# Editing a minibinder against ribosomal RNA small subunit methyltransferase D

The target is ribosomal RNA small subunit methyltransferase D: MRIVGGEFRGRNLAAPKSNTIRPTTDRTRESLFNILAHAHPGLLDATRVLDLFAGTGAVGIEALSRGAKSALFVENSVEGRSLLWENIDALGLHGRARILRRDATDLGPASNIEPFDLVFADPPYGKGLGEKALFAAHAGGWLKPGAVAILEERADVEVMVDPVFKFIEERSFGDTKMYFLSYRPA

The starting binder: DDGLRLESLSPAERAQFREALRERLRAQRGEFESDDEEIEAIVDSQEERGGGSRLVRRALRALARRLAR

Predicted starting complex, target first:
């Protein structure tokens, strides 16, 4: 598993030894960030990123590599947080990356945490967890109005998000689909 | 490579290895997600990862330097 572009291009990330963490493929990440660069120019520049189902941190770390200011990685599992620490340490990201031990579908209030400009939700497929996590982020005040949300799901699963998330576009990558949404609370 | 192998550590050396891991995690965390129980869980997870982990290899090298004194 390798960072595809930006500051850390070509650096290897620690991979899980168990199958409890589903790694995003290098090709899928490359396609995602190519879309962000071309269809959403400037979105990554100096932005604050929320990675709601962080796992190894591959998606959030790619964003940091490509110019994001900082990232908060939400990861509920010890294995995932252990890999996150290893990857953050290896890349020297301690000033730009934070780990939040929490269930993304039950975030609670953001409190003193500033809201985010870009949010990724790449949950386990087919369980509605991405929709729930995006709603929790809305309800807890985690997102800045106008934030972009990117939700990954299996292509044959219907995605139903709260109306505060307005559809921008969707893209298919083999058996997966990514939804690009704009956060527009009332 | 001038260091110890995790599987060959004595109980005392393993305790020192685990303390070296704890010290690195505490120095680099910057957050409250690193209470003592969380640190121990991450150390356990890293020990299971063994020599495939950069954190484990750093801790083993640190231990080897201390034992050489």
């Amino acid at each position: 598993m390798r960072i595809v572009g930006g500051e850390f291009r070509g650096r290897n990330l620690a991979a899980p030894k168990s199958n409890t963490i589903r790694p995003t493929t290098d090709r899928t990440r490359e396609s995602l960030f190519n879309i962000l660069a071309h269809a959403h120019p400037g979105l990554l520049d100096a932005t604050r990123v929320l990675d709601l189902f962080a796992g190894t941190g591959a998606v959030g770390i790619e964003a940091l590599s490509r110019g994001a200011k900082s990232a908060l990685f939400v990861e509920n599992s010890v294995e995932g947080r252990s890999l996150l620490w290893e990857n953050i340490d290896a890349l020297g990201l301690h000033g730009r990356a934070r780990i939040l031990r929490r269930d993304a579908t039950d975030l609670g209030p953001a409190s003193n945490i500033e809201p985010f400009d870009l949010v990724f939700a790449d949950p386990p497929y087919g369980k509605g967890l991405g929709e729930k996590a995006l709603f929790a982020a809305h309800a807890g005040g985690w997102l800045k109005p106008g934030a972009v949300a990117i939700l990954e799901e299996r292509a044959d699963v219907e995605v139903m998000v709260d109306p505060v998330f307005k559809f921008i576009e969707e893209r298919s990558f083999g058996d997966t689909k990514m939804y690009f949404l704009s956060y527009r609370p009332a | 490579d001038d260091g110890l192998r995790l599987e060959s550590l004595s109980p005392a050396e393993r305790a020192q290895f685990r303390e070296a891991l704890r010290e690195r995690l505490r120095a680099q965390r910057g957050e409250f997600e690193s209470d003592d129980e969380e640190i121990e869980a991450i150390v356990d997870s890293q020990e299971e990862r063994g020599g495939g982990s950069r954190l484990v290899r750093r801790a083993l090298r640190a231990l080897a330097r201390r034992l050489a004194r």

All structures and effects on binding described here are computed rather than measured.

## 1. Phe32 to Val

Changing the binder's Phe32 to Val probably leaves predicted binding about as tight as before. In this loop, Phe32 has no lasting contact with the target, and valine only grazes target Arg98 and Ile99. Binder Glu33 gains a salt bridge to target Arg102, while binder Gln28 loses its hydrogen bond to target Asp89, so the changes may cancel. The starting design stays.

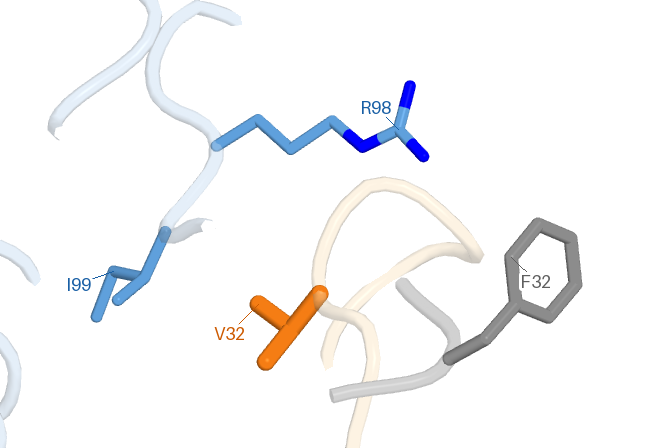
Phe32 to Val near target Arg98 and Ile99, with the old binder laid onto the new pose, the old side chain gray, the new one orange and target residues blue. Here and below, any dashes link polar atoms that lie close in one sampled model; some don't hold up in repeat predictions, and the text doesn't count them.

## 2. Glu38 to Lys

Against the best design so far, Glu38 to Lys is computed to be strongly negative for binding. Glu38, in the binder's second helix, forms salt bridges with target Arg81 and Arg101. Lysine would bring a positive charge to these arginines, and repulsion is a likely reason the mutant has no reliable placement on the target. Glutamate stays.

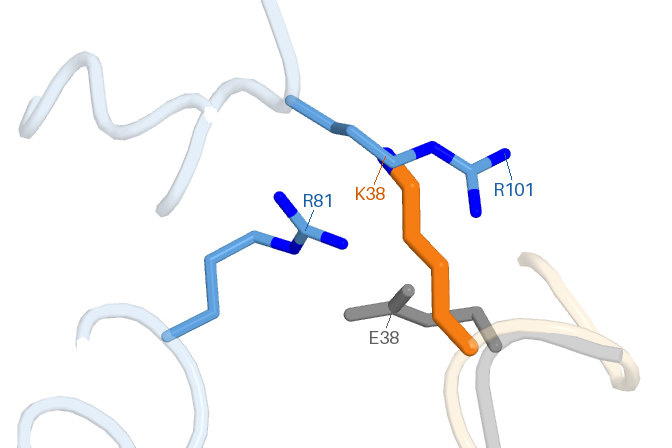
Glu38 to Lys, laid onto the earlier pose beside target Arg81 and Arg101.

## 3. Leu25 to Val and Gln46 to His

Within the binder, Leu25 to Val with Gln46 to His greatly decreases predicted affinity. Leu25, in the first helix, rests against target Trp85, and Gln46, in the second, hydrogen bonds to target Ser82 and Glu86. Valine may fall short of the ring, and histidine may not match glutamine's bonding geometry. The mutant's pose is uncertain, and neither edit can be blamed alone. Both are dropped.

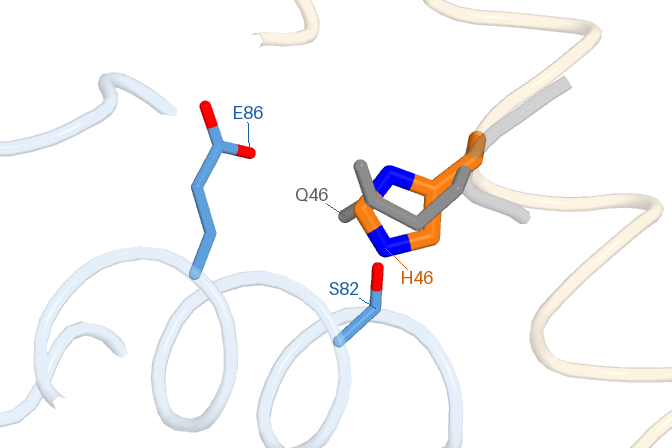
Gln46 to His with target Ser82 and Glu86.

## 4. Glu38 to Tyr

Glu38 to Tyr is expected to leave the binder holding the target far less tightly. No trustworthy pose emerges. Tyrosine is bulky and neutral, and cannot replace the salt bridges to target Arg81 and Arg101. Together with the lysine mutant, this suggests that the site needs a negative charge. The edit is discarded.

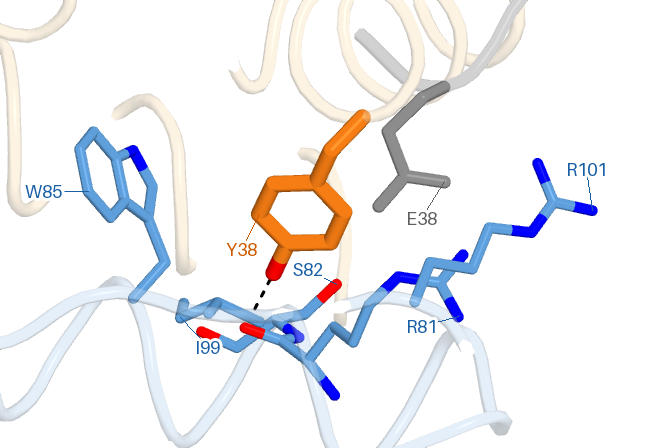
Glu38 to Tyr among target Arg81, Trp85 and Arg101.

## 5. Glu33 to Val and Leu55 to Arg

The computed outcome of Glu33 to Val with Leu55 to Arg is negative for binding. In the best design so far, loop residue Glu33 lies against target Leu100, and Leu55, in the third helix, against target Glu86 and Asp89. Valine beside a leucine and arginine beside acids both look reasonable, yet the mutant cannot be placed with confidence. The contacts do not explain the loss, and neither edit is kept.

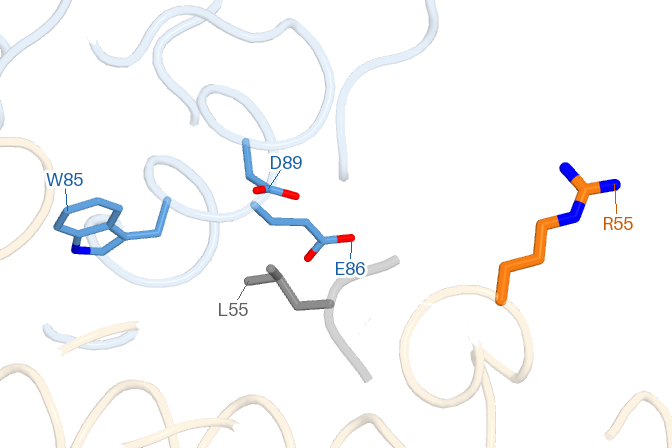
Leu55 to Arg, laid onto the earlier pose near target Trp85, Glu86 and Asp89.

## 6. Arg49 to Asn

The Arg49 to Asn edit sharply decreases the binder's modelled affinity. From the second helix, Arg49 forms a salt bridge with target Glu86, leans on target Leu83 and hydrogen bonds to the backbone of target Ala15. Asparagine presumably lacks the reach and charge to span these sites, and the mutant's position on the target is unresolved. Arginine stays.

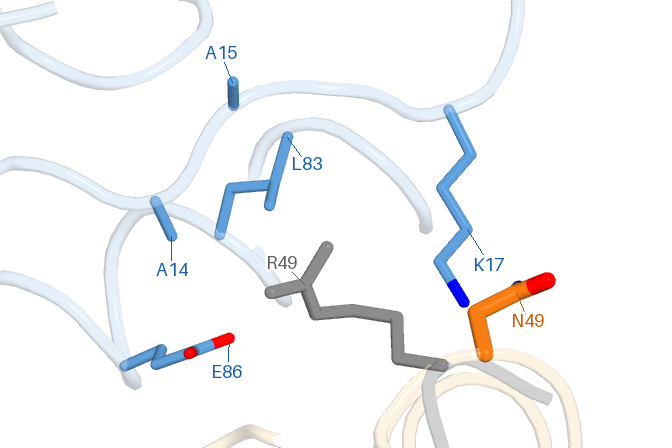
Arg49 to Asn, laid onto the earlier pose near target Ala15, Lys17, Leu83 and Glu86.

## 7. Glu38 to Asp

Glu38 to Asp is predicted to leave the binder holding the target more tightly. Aspartate preserves the salt bridges to target Arg81 and Arg101 with a side chain one carbon shorter. Elsewhere, binder Glu31 gains a hydrogen bond to target His94, binder Phe32 meets target Arg81, and binder Gln46 meets target Trp85. The shorter acid may let the neighboring surfaces settle closer. This mutant becomes the best design so far.

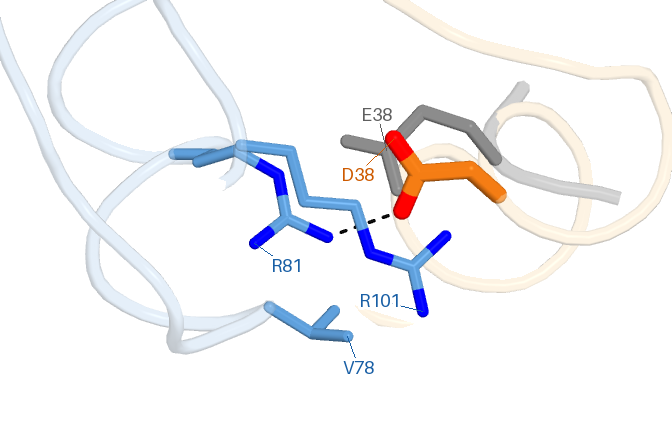
Glu38 to Asp with target Val78, Arg81 and Arg101.

## 8. Phe32 to Val, with Asp38 in place

Compared with the best design so far, Phe32 to Val is computed to be positive for binding. Phe32 now lies against target Arg81, Trp85 and Ile99. Valine retains only Ile99, while binder Glu33 gains contact with target Leu100. Valine favors an extended backbone, which may help the loop lie along this target strand. The edit is kept. It made little difference in the first mutant, so an edit's value can depend on the rest of the binder.

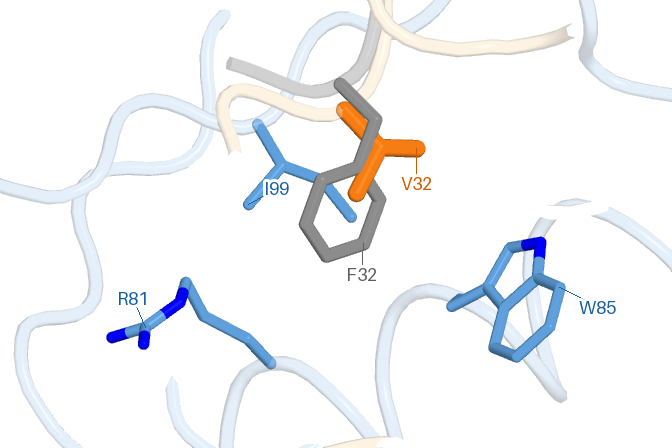
Phe32 to Val with target Arg81, Trp85 and Ile99.

## 9. Ile42 to Leu

Within the binder's second helix, Ile42 to Leu decreases predicted affinity. Isoleucine sits against target Ser82 and Trp85, and leucine reaches target Arg81 as well. Despite some new hydrogen bonds elsewhere, binder Arg24 leaves target Trp85, and binder Glu33 loses its bond to the backbone of target Arg101. Moving the side chain's branch point may disturb the surrounding fit. Isoleucine stays.

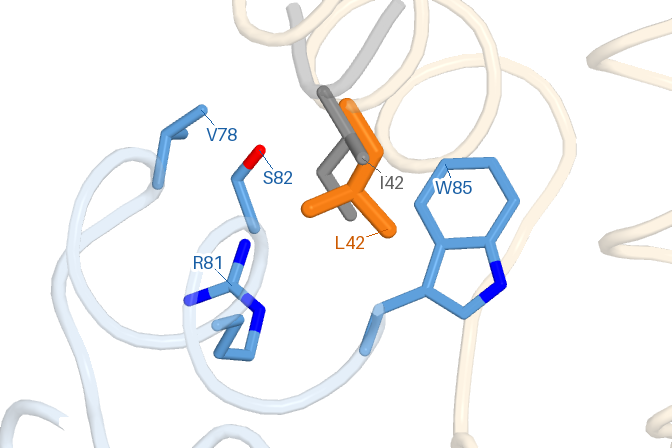
Ile42 to Leu with target Val78, Arg81, Ser82 and Trp85.

## 10. Arg24 to Pro and Ile42 to Leu

Arg24 to Pro with Ile42 to Leu is expected to loosen binding. Arg24, in the first helix, touches target Trp85 and forms a salt bridge with target Asp89. Proline does neither and may strain the helix, while Leu42 again adds target Arg81 to its contacts. Since the leucine edit is unfavorable alone, proline's share of the loss is unclear. Both are dropped.

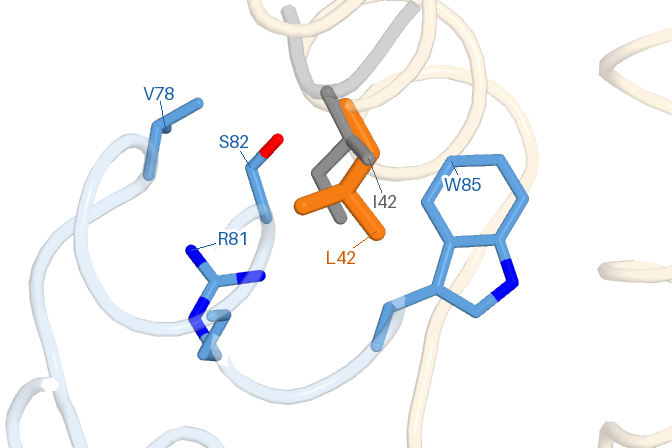
Ile42 to Leu in the double mutant, beside target Val78, Arg81, Ser82 and Trp85.

## 11. Gln28 to Gly and Gly30 to Pro

Against the best design so far, Gln28 to Gly with Gly30 to Pro is computed to be negative for binding. Gln28, in the first helix, hydrogen bonds to target Trp85, whereas glycine only brushes that residue and target His94. In the loop, Pro30 gains contact with Trp85, but binder Glu31 loses its hold on target His94 and Gly95. These losses may outweigh the new packing, though the edits cannot be separated. Neither is kept.

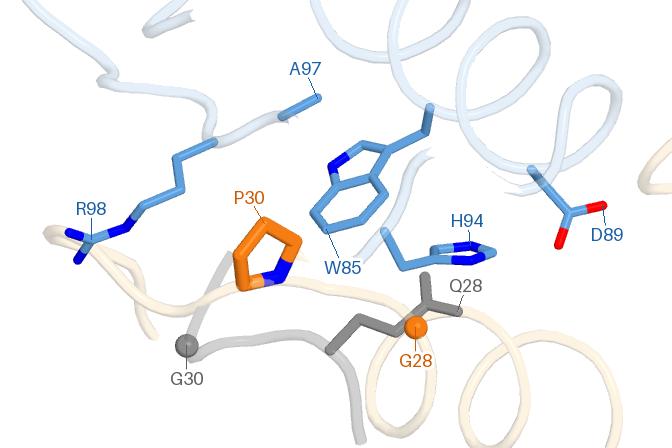
Gln28 to Gly and Gly30 to Pro near target Trp85, His94 and Arg98.

## 12. Gly30 to Pro and Glu31 to Phe

Within the binder's loop, Gly30 to Pro with Glu31 to Phe increases predicted affinity. Where glycine only skims target Arg98, Pro30 rests on target Trp85 and forms a backbone hydrogen bond with target Ile99. Phe31 gives up glutamate's bonds to target His94, Gly95 and Ile99, but lies against target Arg81 and Ile99 and bonds through its backbone to Arg98. Binder Val32 also pairs with the Ile99 backbone, replacing binder Glu33.

A stiffer, more hydrophobic loop seems to suit this strand edge. Proline also appears in the previous, unfavorable mutant, so the credit goes to the pair, and both edits are carried forward.

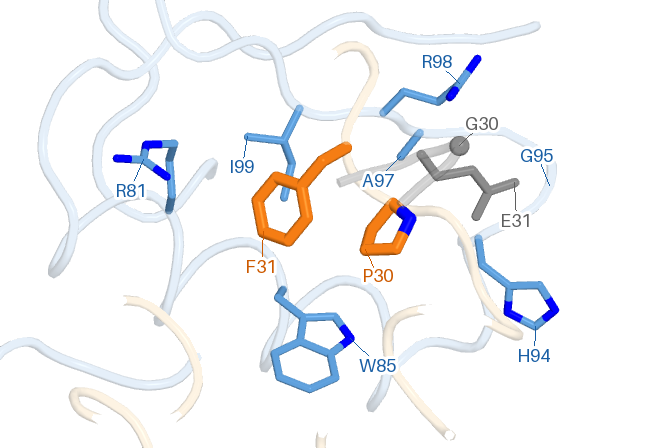
Gly30 to Pro and Glu31 to Phe among target Arg81, Trp85, His94, Arg98 and Ile99.

## 13. Gln28 to Trp

Gln28 to Trp probably leaves the modelled binder holding the target less tightly. Gln28 now hydrogen bonds to target Trp85 and Asp89 and lies against target His94. Tryptophan retains only the His94 contact, suggesting that a large ring cannot substitute for a well-placed amide. Glutamine stays.

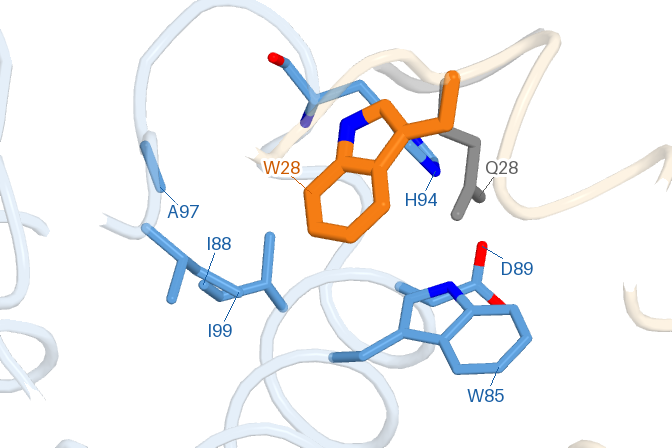
Gln28 to Trp with target Trp85, Asp89 and His94.

## 14. Val32 to Gly and Leu55 to Arg

The computed outcome of Val32 to Gly with Leu55 to Arg is strongly negative for binding. Glycine loses valine's packing against target Arg98 and Leu100 and its backbone bond to target Ile99, perhaps because the loop slackens. Binder Glu33 also loses its salt bridge to target Arg102. Arg55 gains one with target Glu86 but gives up leucine's contacts with target Trp85 and Asp89. Either edit could be responsible, and both are dropped.

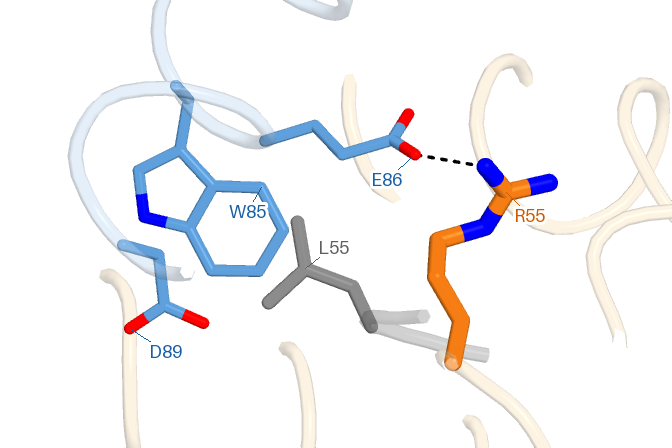
Leu55 to Arg with target Trp85, Glu86 and Asp89.

## 15. Arg54 to Glu

Within the binder's third helix, Arg54 to Glu hardly alters predicted affinity. Arg54 sits near the like charge of target Arg11, and its backbone hydrogen bonds to target Glu86. Glutamate removes the repulsion but makes only glancing contact with Glu86, so gain and loss may balance. The best design so far is unchanged.

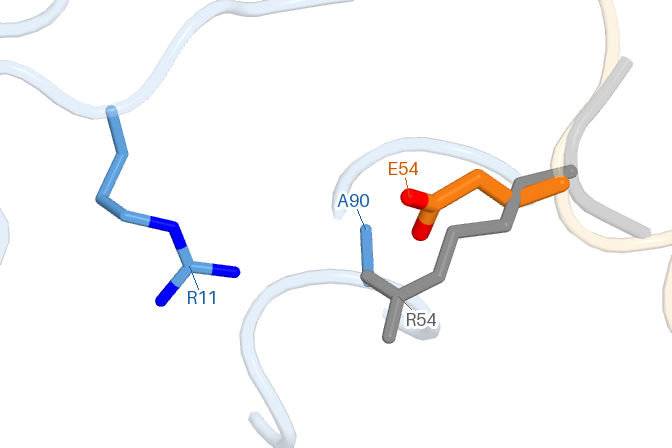
Arg54 to Glu near target Arg11 and Ala90.

## 16. Arg24 to Met

Arg24 to Met is expected to leave binding about as tight as before. Methionine loses the salt bridge to target Asp89 and scarcely reaches target Trp85. Binder Arg58 also pairs with Asp89 in the best design so far, which may make Arg24 dispensable. The edit is not kept.

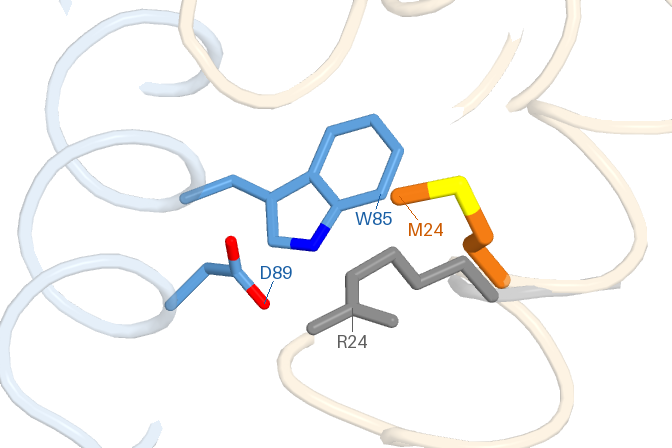
Arg24 to Met with target Trp85 and Asp89.

## What this target wants from a binder

The best design overall is mutant 12, with far better predicted binding than the start. It carries Gly30 to Pro, Glu31 to Phe, Phe32 to Val and Glu38 to Asp.

Its sequence: DDGLRLESLSPAERAQFREALRERLRAQRPFVESDDEDIEAIVDSQEERGGGSRLVRRALRALARRLAR

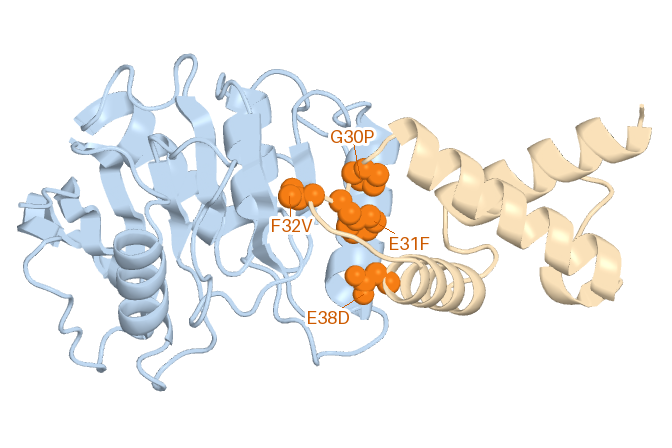
The final complex, with the target pale blue, the binder pale orange and side chains that differ from the start as orange spheres.

The predictions favor a binder that covers the target helix around Trp85 and follows the neighboring strand. Binder Leu21, Leu25, Pro30, Ile42 and Leu55 surround that tryptophan with nonpolar side chains, with isoleucine preferred to leucine at 42. The loop of Pro30, Phe31 and Val32 combines hydrophobic packing with backbone bonds to target Ile99.

Around this center, the favored designs match the target's polar groups. Binder position 38 needs an acid facing target Arg101 and nearby Arg81, preferably aspartate. Position 49 suits a long, positive side chain that reaches target Glu86. Binder Gln28 supplies hydrogen bonds to target Trp85 and Asp89, and binder Gln46 to target Ser82 and Glu86. The binder's arginines at 24 and 54 appear less important.

The predictions argue against lysine or tyrosine at 38, asparagine at 49 and tryptophan at 28. Glycine at 28 or 32, proline at 24, valine at 25 or 33, histidine at 46 and arginine at 55 also call for caution, although each is seen only alongside another edit.